# Fitting an antibody to a helical face of a STAS domain

How does an antibody grip a surface where leucines, small polar residues and charges lie side by side? Greasy side chains need cover, hydroxyls need partners once water leaves, and charges need suitable neighbors. That was the problem posed by this largely helical site on a bacterial STAS domain-containing protein.

Target sequence: MTIDTAITQKENETEIMITGELDEQGAEQLKEAFTALLAQAPTVVKINLIGTEIMGSSAIGKILLFYKNFTVGGGRLSVINLAPHLLELFKELKLDSLFPIVGR

Starting antibody Fv: VH: QVQLQQSGAELVRAGSSVKMSCKASGYDFEFSIMNWVKQRPGQGLEWIGYIITLVDLVSYNEKFKGKTTLTVDRSSSTAYMQLRSLTSEDAAVYFCARIDFFGSIILTRAMESWGQGTTLTVSS VL: DIQMTQTTSSLSASLGDRVTISCRASQDISKYLNWYQQKPDGTVKLLIYYASSLHSGVPSRFSGSGSGTDYSLTISNLEHEDIATYFCQQARRYPRTFGGGTKLEIK

A model of the two together, with the target as the first chain:
């Protein structure tokens, strides 16, 4: 088991906090968590990466897939607490043009 | 395993447009960053831009904005590049080159797989 | 834009030789430097990424080194299949930019 997820629901906002390594296995676990989250029909989601220092390309792909599925229904995504090197990578891919990203 | 098959050579009149293709086979086309690169005869390589296939997110080299349009058709695993208002300066070999999101190399930003190139000749 | 310079445009060497191809960036690229091989038939392959990491399937006689603005590709024990043009490419910032290439011939 490479990640843990913690979901916190506030009035109009759902936060999913991810802890652990987002390698290939962690990315698949993240996909499962996103699928369950979408079933709850949230309207605003924050992905909190305070507990993640390692993120492989598969995890970035799963985040983009979630974004695509979530925003079709009008949902709004943001990603917060990125480690400095992950923030740089997300900006390099222009992901901040798709959703707000915030460093630690 | 992963193969990028580009469309055949093109001879096109100056002032017109051309659309060339890059068909991917093997892995998940949706989880790719497809880059396009220009090589003029005897010249180096110029990066044109990329498209993130899953979300149609495009980034262009400023030099090629207005000249190029990058698109994808996910159902056929094919990336396209359209060049408009062709001049003799557009005559070149054009490559598609892929970064795979599932490979560890995304973090190093290297173009892992290259198509064979499409030669464009522009006639007056 | 970050300019990439390969001062040697062509290079001739004998089978079995060791050659080094240099590449310089106009500013610090923090090891975001890739090397590509273009064979005479035009096909392009990735050799080295992140300055020194060998791409899968590339012979170990290829190696890369460098940091900051100065980078090099070393080819040991040259073989006929190494006849190609070698391009460096920075991946620190967009637009991605390439060196002018170094053509290697075996005499």
């Amino acid at each position: 088991m490479t990640i843990d997820t913690a979901i916190t629901q506030k009035e109009n906002e759902t936060e999913i906090m991810i802890t652990g390594e987002l390698d290939e296995q962690g990315a698949e676990q993240l996909k499962e968590a996103f699928t369950a989250l979408l079933a709850q029909a949230p309207t605003v989601v924050k992905i909190n990466l305070i507990g993640t220092e390692i993120m492989g390309s598969s995890a970035i792909g799963k985040i983009l897939l979630f974004y695509k599925n979530f925003t079709v229904g009008g949902g709004r995504l943001s990603v917060i607490n990125l480690a400095p090197h992950l923030l740089e990578l997300f900006k390099e891919l222009k992901l901040d043009s798709l959703f707000p990203i915030v460093g630690r | 395993q992963v193969q990028l098959q580009q469309s055949g050579a093109e001879l096109v009149r100056a002032g017109s447009s051309v659309k060339m293709s890059c068909k991917a086979s093997g892995y998940d086309f949706e989880f790719s960053i497809m880059n396009w690169v220009k090589q003029r005869p005897g010249q180096g390589l110029e990066w044109i831009g990329y498209i993130i296939t899953l979300v149609d997110l495009v980034s262009y080299n400023e030099k090629f904005k207005g000249k190029t349009t990058l698109t994808v058709d996910r159902s056929s695993s094919t990336a396209y590049m359209q060049l408009r208002s062709l001049t003799s300066e557009d005559a070149a070999v054009y490559f598609c080159a892929r970064i795979d999101f599932f490979g560890s190399i995304i973090l190093t930003r290297a173009m892992e797989s290259w198509g064979q190139g499409t030669t464009l000749t522009v006639s007056s | 834009d970050i300019q990439m310079t390969q001062t040697t445009s062509s290079l001739s060497a004998s089978l079995g030789d060791r050659v080094t191809i240099s590449c310089r960036a106009s500013q610090d690229i923090s090891k975001y430097l890739n090397w590509y091989q273009q064979k005479p038939d035009g096909t392009v392959k990735l050799l080295i990424y992140y300055a020194s990491s060998l791409h899968s399937g590339v012979p170990s006689r290829f190696s890369g080194s460098g940091s900051g603005t100065d980078y090099s590709l070393t080819i040991s024990n040259l073989e006929h299949e190494d006849i190609a043009t070698y391009f460096c490419q920075q991946a620190r910032r967009y637009p991605r930019t390439f060196g002018g290439g170094t053509k290697l011939e075996i005499k």

All structures and binding effects here were computed, and none was measured. HC and LC mark the antibody's heavy and light chains, unprefixed residues belong to the target, and numbering runs sequentially along each chain.

In the starting model, CDR-H2 lay across L64, L65, Y67, K68, K94 and L98. HC F31 covered G61, while CDR-H3 reached S57, S58 and L93. HC R109 and LC R96 formed salt bridges with E92, and LC R92 with E88.

## The helical face and its acidic edge

Checked in silico, HC L54I+S104L+I105V looked like a binding upgrade, and it became the current lead. HC I54 kept the contacts with L64 and L65 and the backbone hydrogen bond to K68, but no longer rested against that lysine. HC position 104 stayed off the target, while HC V105 found L89. That new hydrophobic contact may have helped, though the changes were not separated.

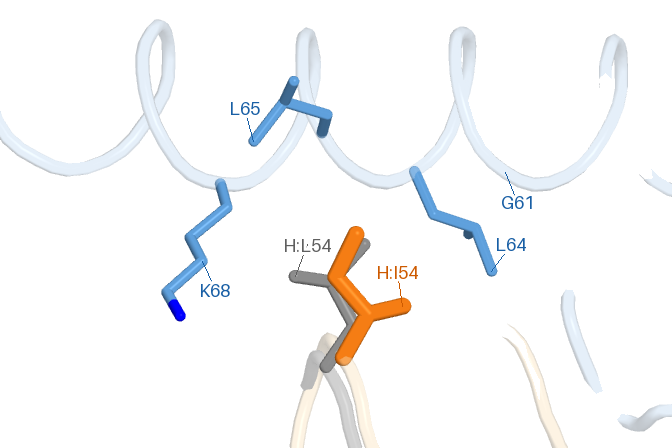
HC L54I beside target G61, L64, L65 and K68, with the old side chain gray, the new one orange and target residues blue. The close-ups each come from a single predicted structure, whose polar contacts are dashed; the description keeps to bonds found in a majority of the models.

I'd call HC F31L+Y50S+F101S a predicted loser for binding. HC L31 still covered G61, but HC S50 lost the tyrosine's contact with L93 and its hydrogen bond to that backbone. HC S101 only grazed S57 and S58. Serines probably could not span the distances that the rings had.

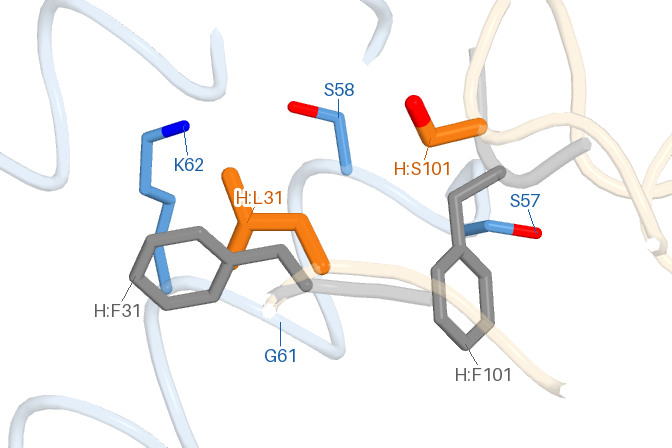
HC F101S and F31L near target S57, S58, G61 and K62, with the old binder overlaid on the new pose.

The LC A91S variant's affinity was estimated to be close to that of the current lead, and the change was not kept. Neither residue engaged the target. HC F31 picked up S57, I60 and L64, with no evident benefit.

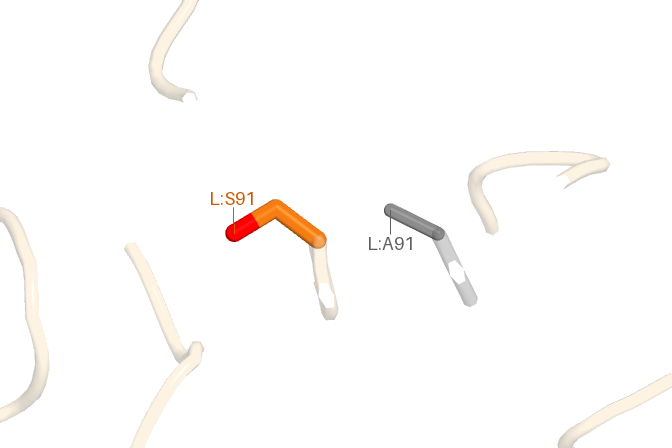
LC A91S, with no target residue close enough to draw.

With HC Y50F+I54W+V55L, the target was predicted to be held far more weakly. Lacking the hydroxyl, HC F50 lost the bond to L93 and lay against K94. HC W54 gave up L65, and HC L55 kept L98 but lost L64 and Y67. Contacts around G61 and S57 also shifted, suggesting that the larger side chains spoiled the fit.

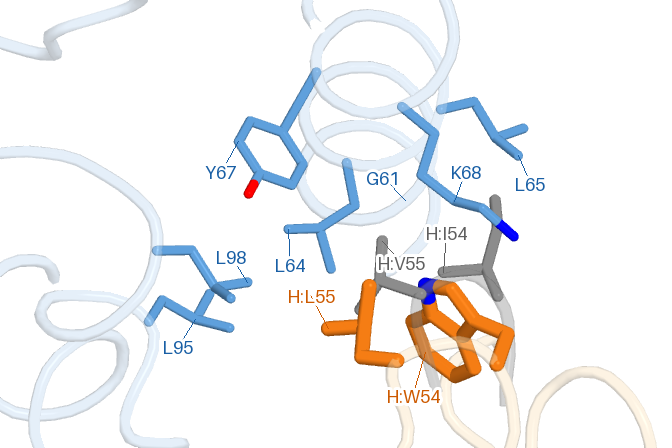
HC I54W and V55L among target G61, L64, L65, Y67, K68, L95 and L98.

Checked computationally, HC F101M+LC Y32M+LC R92Q looked like a downgrade. HC M101 traded side-chain contact with S57 for a backbone hydrogen bond, and touched I60. LC position 32 remained out of contact, and HC I54 lost its bond to K68. Neutral LC Q92 could not preserve the salt bridge to E88, one plausible cost among several.

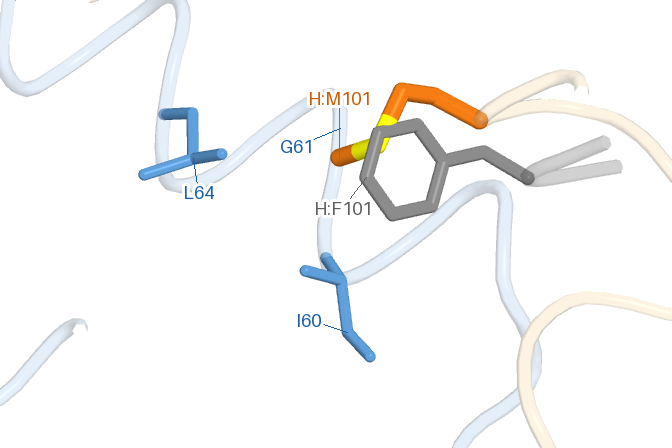
HC F101M near target I60, G61 and L64, with the old binder overlaid on the new pose.

I'd call HC I106Y a loser in the model. Neither side chain made steady contact with the target, and HC S59 even gained a hydrogen bond to K94. The contacts did not explain the decline.

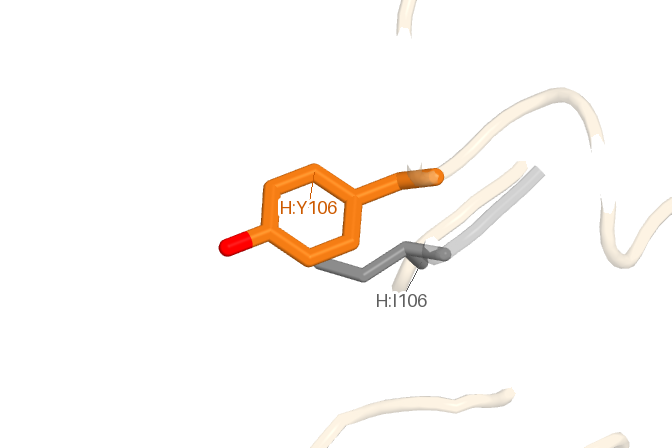
HC I106Y, with no target residue within drawing range.

For HC I33L+F102Y+R109P, affinity was estimated to be lower than the current lead's. HC L33 loosened its contact with L93, and HC Y102 lost the phenylalanine's faint touch on S57. HC P109 gave up the salt bridge to E92. Proline both removes charge and restricts the backbone, so it was a reasonable suspect, though never tested alone.

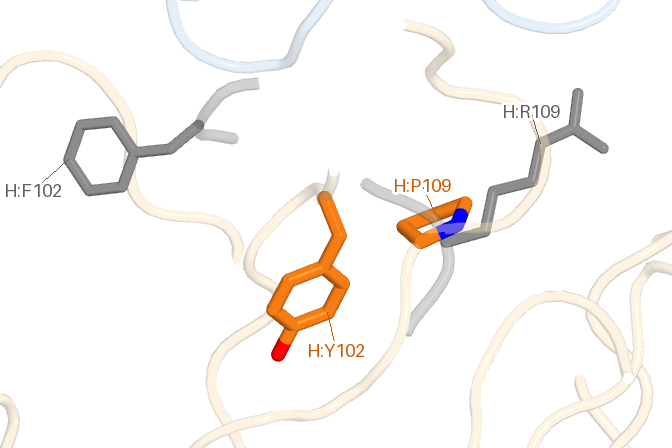
HC R109P and F102Y, with the old binder overlaid on the new pose and no target residue near enough to draw.

## The surface around G61 and S57

With HC F31I alone, the predicted grip was weaker. Both residues covered G61. Glycine leaves a helix surface exposed, and a flat ring may have covered it better in this setting.

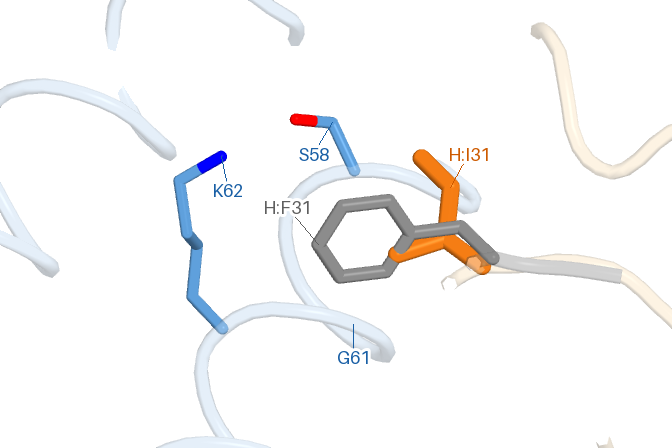
HC F31I beside target S58, G61 and K62.

Checked in silico, HC F31I+T53P+F102N looked like an upgrade, and it became the current lead. HC I31 still covered G61, and HC position 53 remained off the target. Where the phenylalanine had only brushed S57, HC N102 made a backbone hydrogen bond to it, as did HC G103. HC F101 gained I60, and HC I54 exchanged its bond to K68 for nonpolar contact. Since HC F31I alone had fared worse, the gain presumably came from its companions or from the combination.

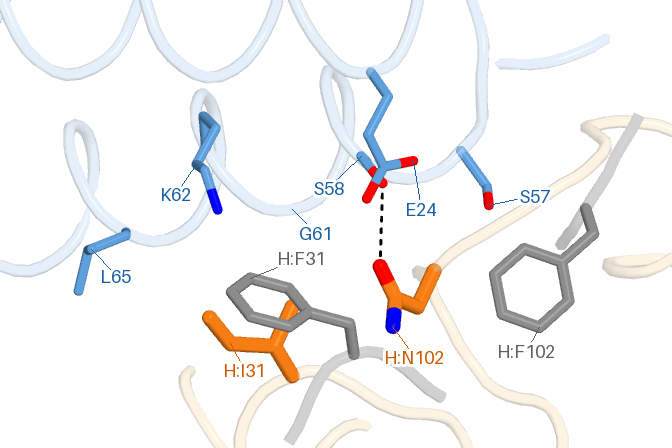
HC F31I and F102N near target E24, S57, S58, G61, K62 and L65.

I'd call HC I99A a predicted winner, and it was carried forward. Neither residue held a target contact. A smaller side chain might have let CDR-H3 settle, but the contacts offered no explanation.

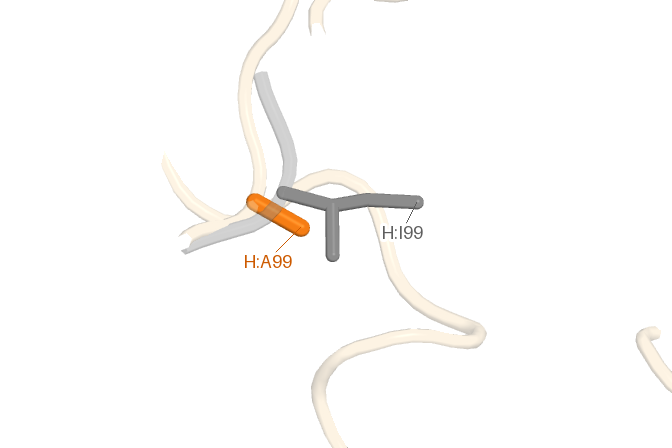
HC I99A, with no target residue close enough to show.

The HC F101M variant's affinity was estimated to be far below the current lead's. The ring had spanned S57, I60, G61 and L64. Methionine kept only I60 as a nonpolar partner, and new backbone hydrogen bonds to S57 and S58 did not compensate. This isolated change suggested that the patch favored a broad, rigid surface over a flexible chain.

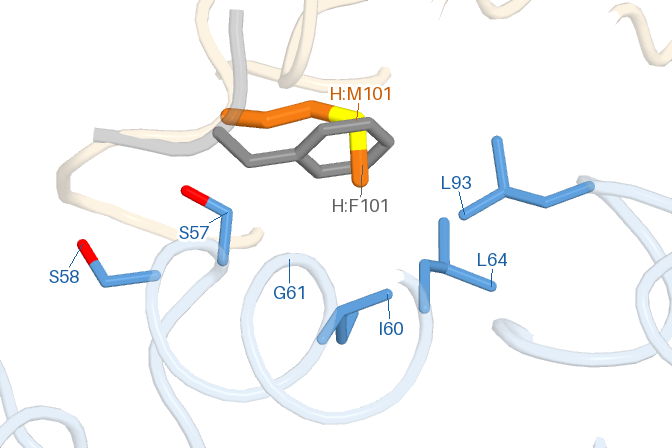
HC F101M among target S57, S58, I60, G61, L64 and L93.

With HC N102D, the target was expected to be held about equally tightly, so asparagine stayed. Both residues made the backbone hydrogen bond to S57, which probably explained why the added charge mattered little.

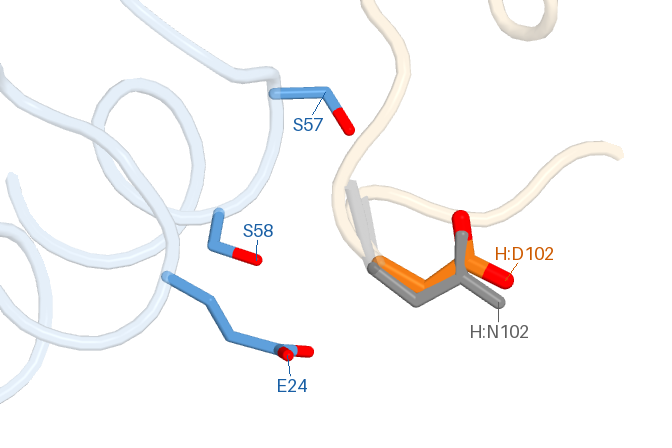
HC N102D beside target E24, S57 and S58.

Checked computationally, HC I33E+Y50F+F101P looked like a large downgrade. HC E33 put a charge near L93, still only grazing it. HC F50 touched L93 but could not hydrogen-bond to it. HC P101 abandoned I60, G61 and L64, and HC G103 lost its bonds to S57. Losing the ring at HC position 101 likely contributed, although the other changes could have too.

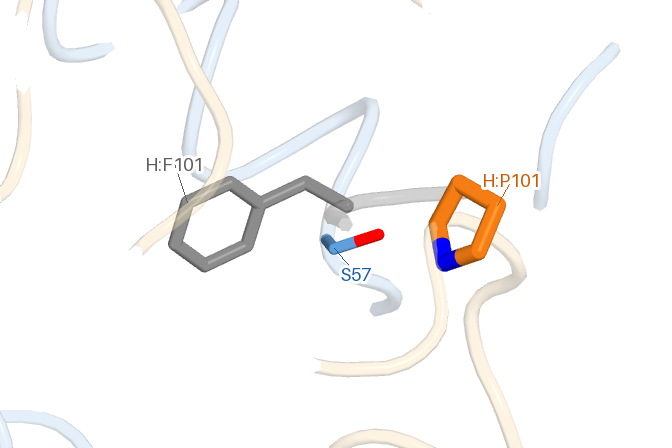
HC F101P near target S57, with the old binder overlaid on the new pose.

## Loop contacts from G56 to L65

I'd call HC T108Q a winner by prediction, and it became the current lead. Threonine had only skimmed S57 and L89, whereas the longer glutamine settled against S57. HC Y50 gained a hydrogen bond to the E92 backbone, and HC G103 a backbone bond to S58. The extra reach may have seated the loops more snugly.

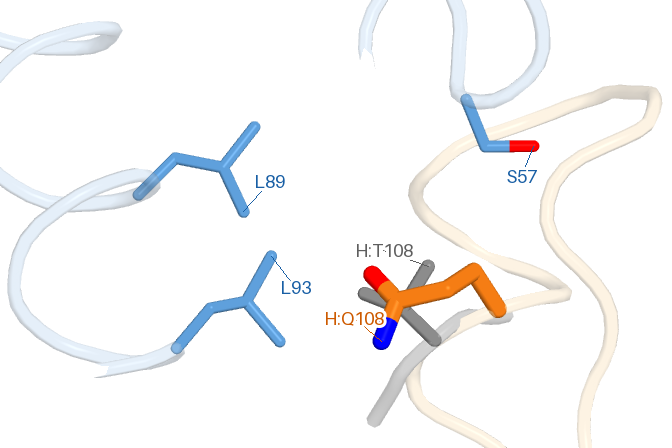
HC T108Q near target S57, L89 and L93.

The HC V105S variant's affinity was estimated to be much lower than the current lead's. Valine had nestled against G56, S57 and L89, and serine held none of them. Backbone bonds from HC N102 to S57 and from HC V58 to K94 also vanished. The earlier isoleucine had made no steady contact either, so size as well as hydrophobicity seemed to matter here.

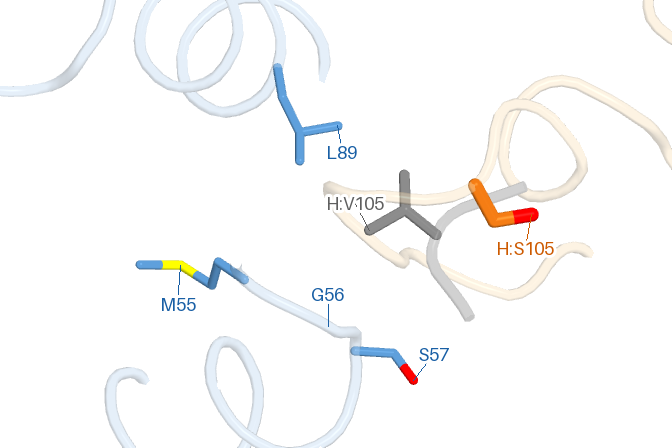
HC V105S beside target M55, G56, S57 and L89.

With HC G103N, the modelled hold was weaker. The glycine backbone had hydrogen-bonded to E24, S57 and S58, while asparagine kept only S57. HC N102 lost its own bond, although HC F101 gained backbone bonds nearby. Glycine probably allowed a close approach that a side chain disturbed.

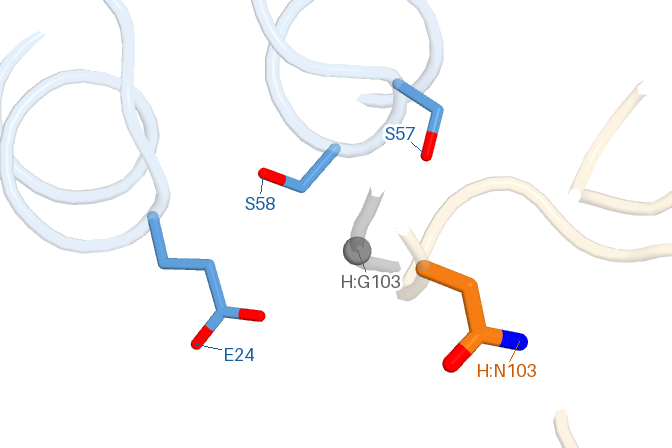
HC G103N near target E24, S57 and S58.

Checked in silico, HC I31P looked like a major downgrade. Isoleucine had covered G61 and L65, and proline reached neither. A new salt bridge from HC E30 to K68 did not make up the loss. Proline's short reach and constrained backbone were both plausible causes.

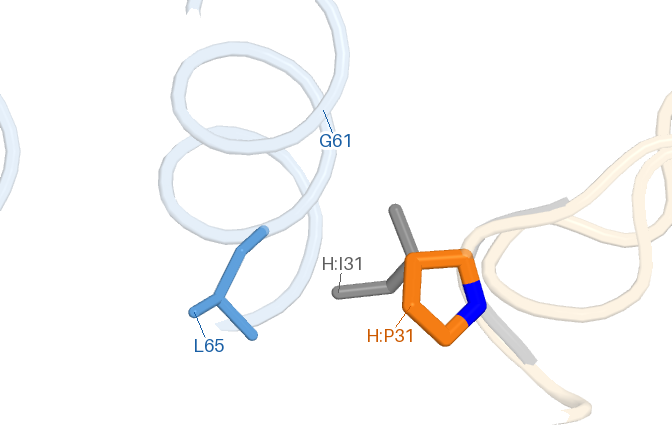
HC I31P beside target G61 and L65.

## What this target wants

The best design carried HC F31I+T53P+L54I+I99A+F102N+S104L+I105V+T108Q with the light chain unchanged. It was predicted to bind far better than the start, with a confidently modelled interface.

Its sequence: VH: QVQLQQSGAELVRAGSSVKMSCKASGYDFEISIMNWVKQRPGQGLEWIGYIIPIVDLVSYNEKFKGKTTLTVDRSSSTAYMQLRSLTSEDAAVYFCARADFNGLVILQRAMESWGQGTTLTVSS VL: DIQMTQTTSSLSASLGDRVTISCRASQDISKYLNWYQQKPDGTVKLLIYYASSLHSGVPSRFSGSGSGTDYSLTISNLEHEDIATYFCQQARRYPRTFGGGTKLEIK

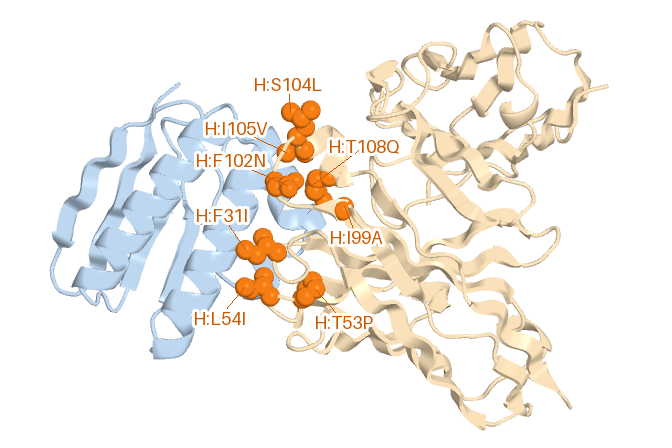
The whole final complex, with the target pale blue, the binder pale orange and side chains that differ from the start as orange spheres.

The predictions favored fitted hydrophobic cover: phenylalanine at HC 101 over I60, G61 and L64, valine at HC 105 against L89, and a sizeable nonpolar residue at HC 31 over G61. Around S57, they favored backbone hydrogen bonding, with asparagine or aspartate at HC 102 and glycine at HC 103, supported by glutamine at HC 108. Away from the target, alanine was preferred to isoleucine at HC 99.

Evidence from combined changes was less direct. It supported aliphatic HC I54 and V55 along Y67, K68 and L98, the HC Y50 hydroxyl at the backbone of E92 and L93, and arginines at HC 109 and LC 92 facing E92 and E88.

The predictions argued against methionine at HC 101, serine at HC 105, proline at HC 31, asparagine at HC 103 and tyrosine at HC 106, and more tentatively against extra bulk at HC 54 and 55. New polar contacts did not rescue variants that gave up the hydrophobic fit.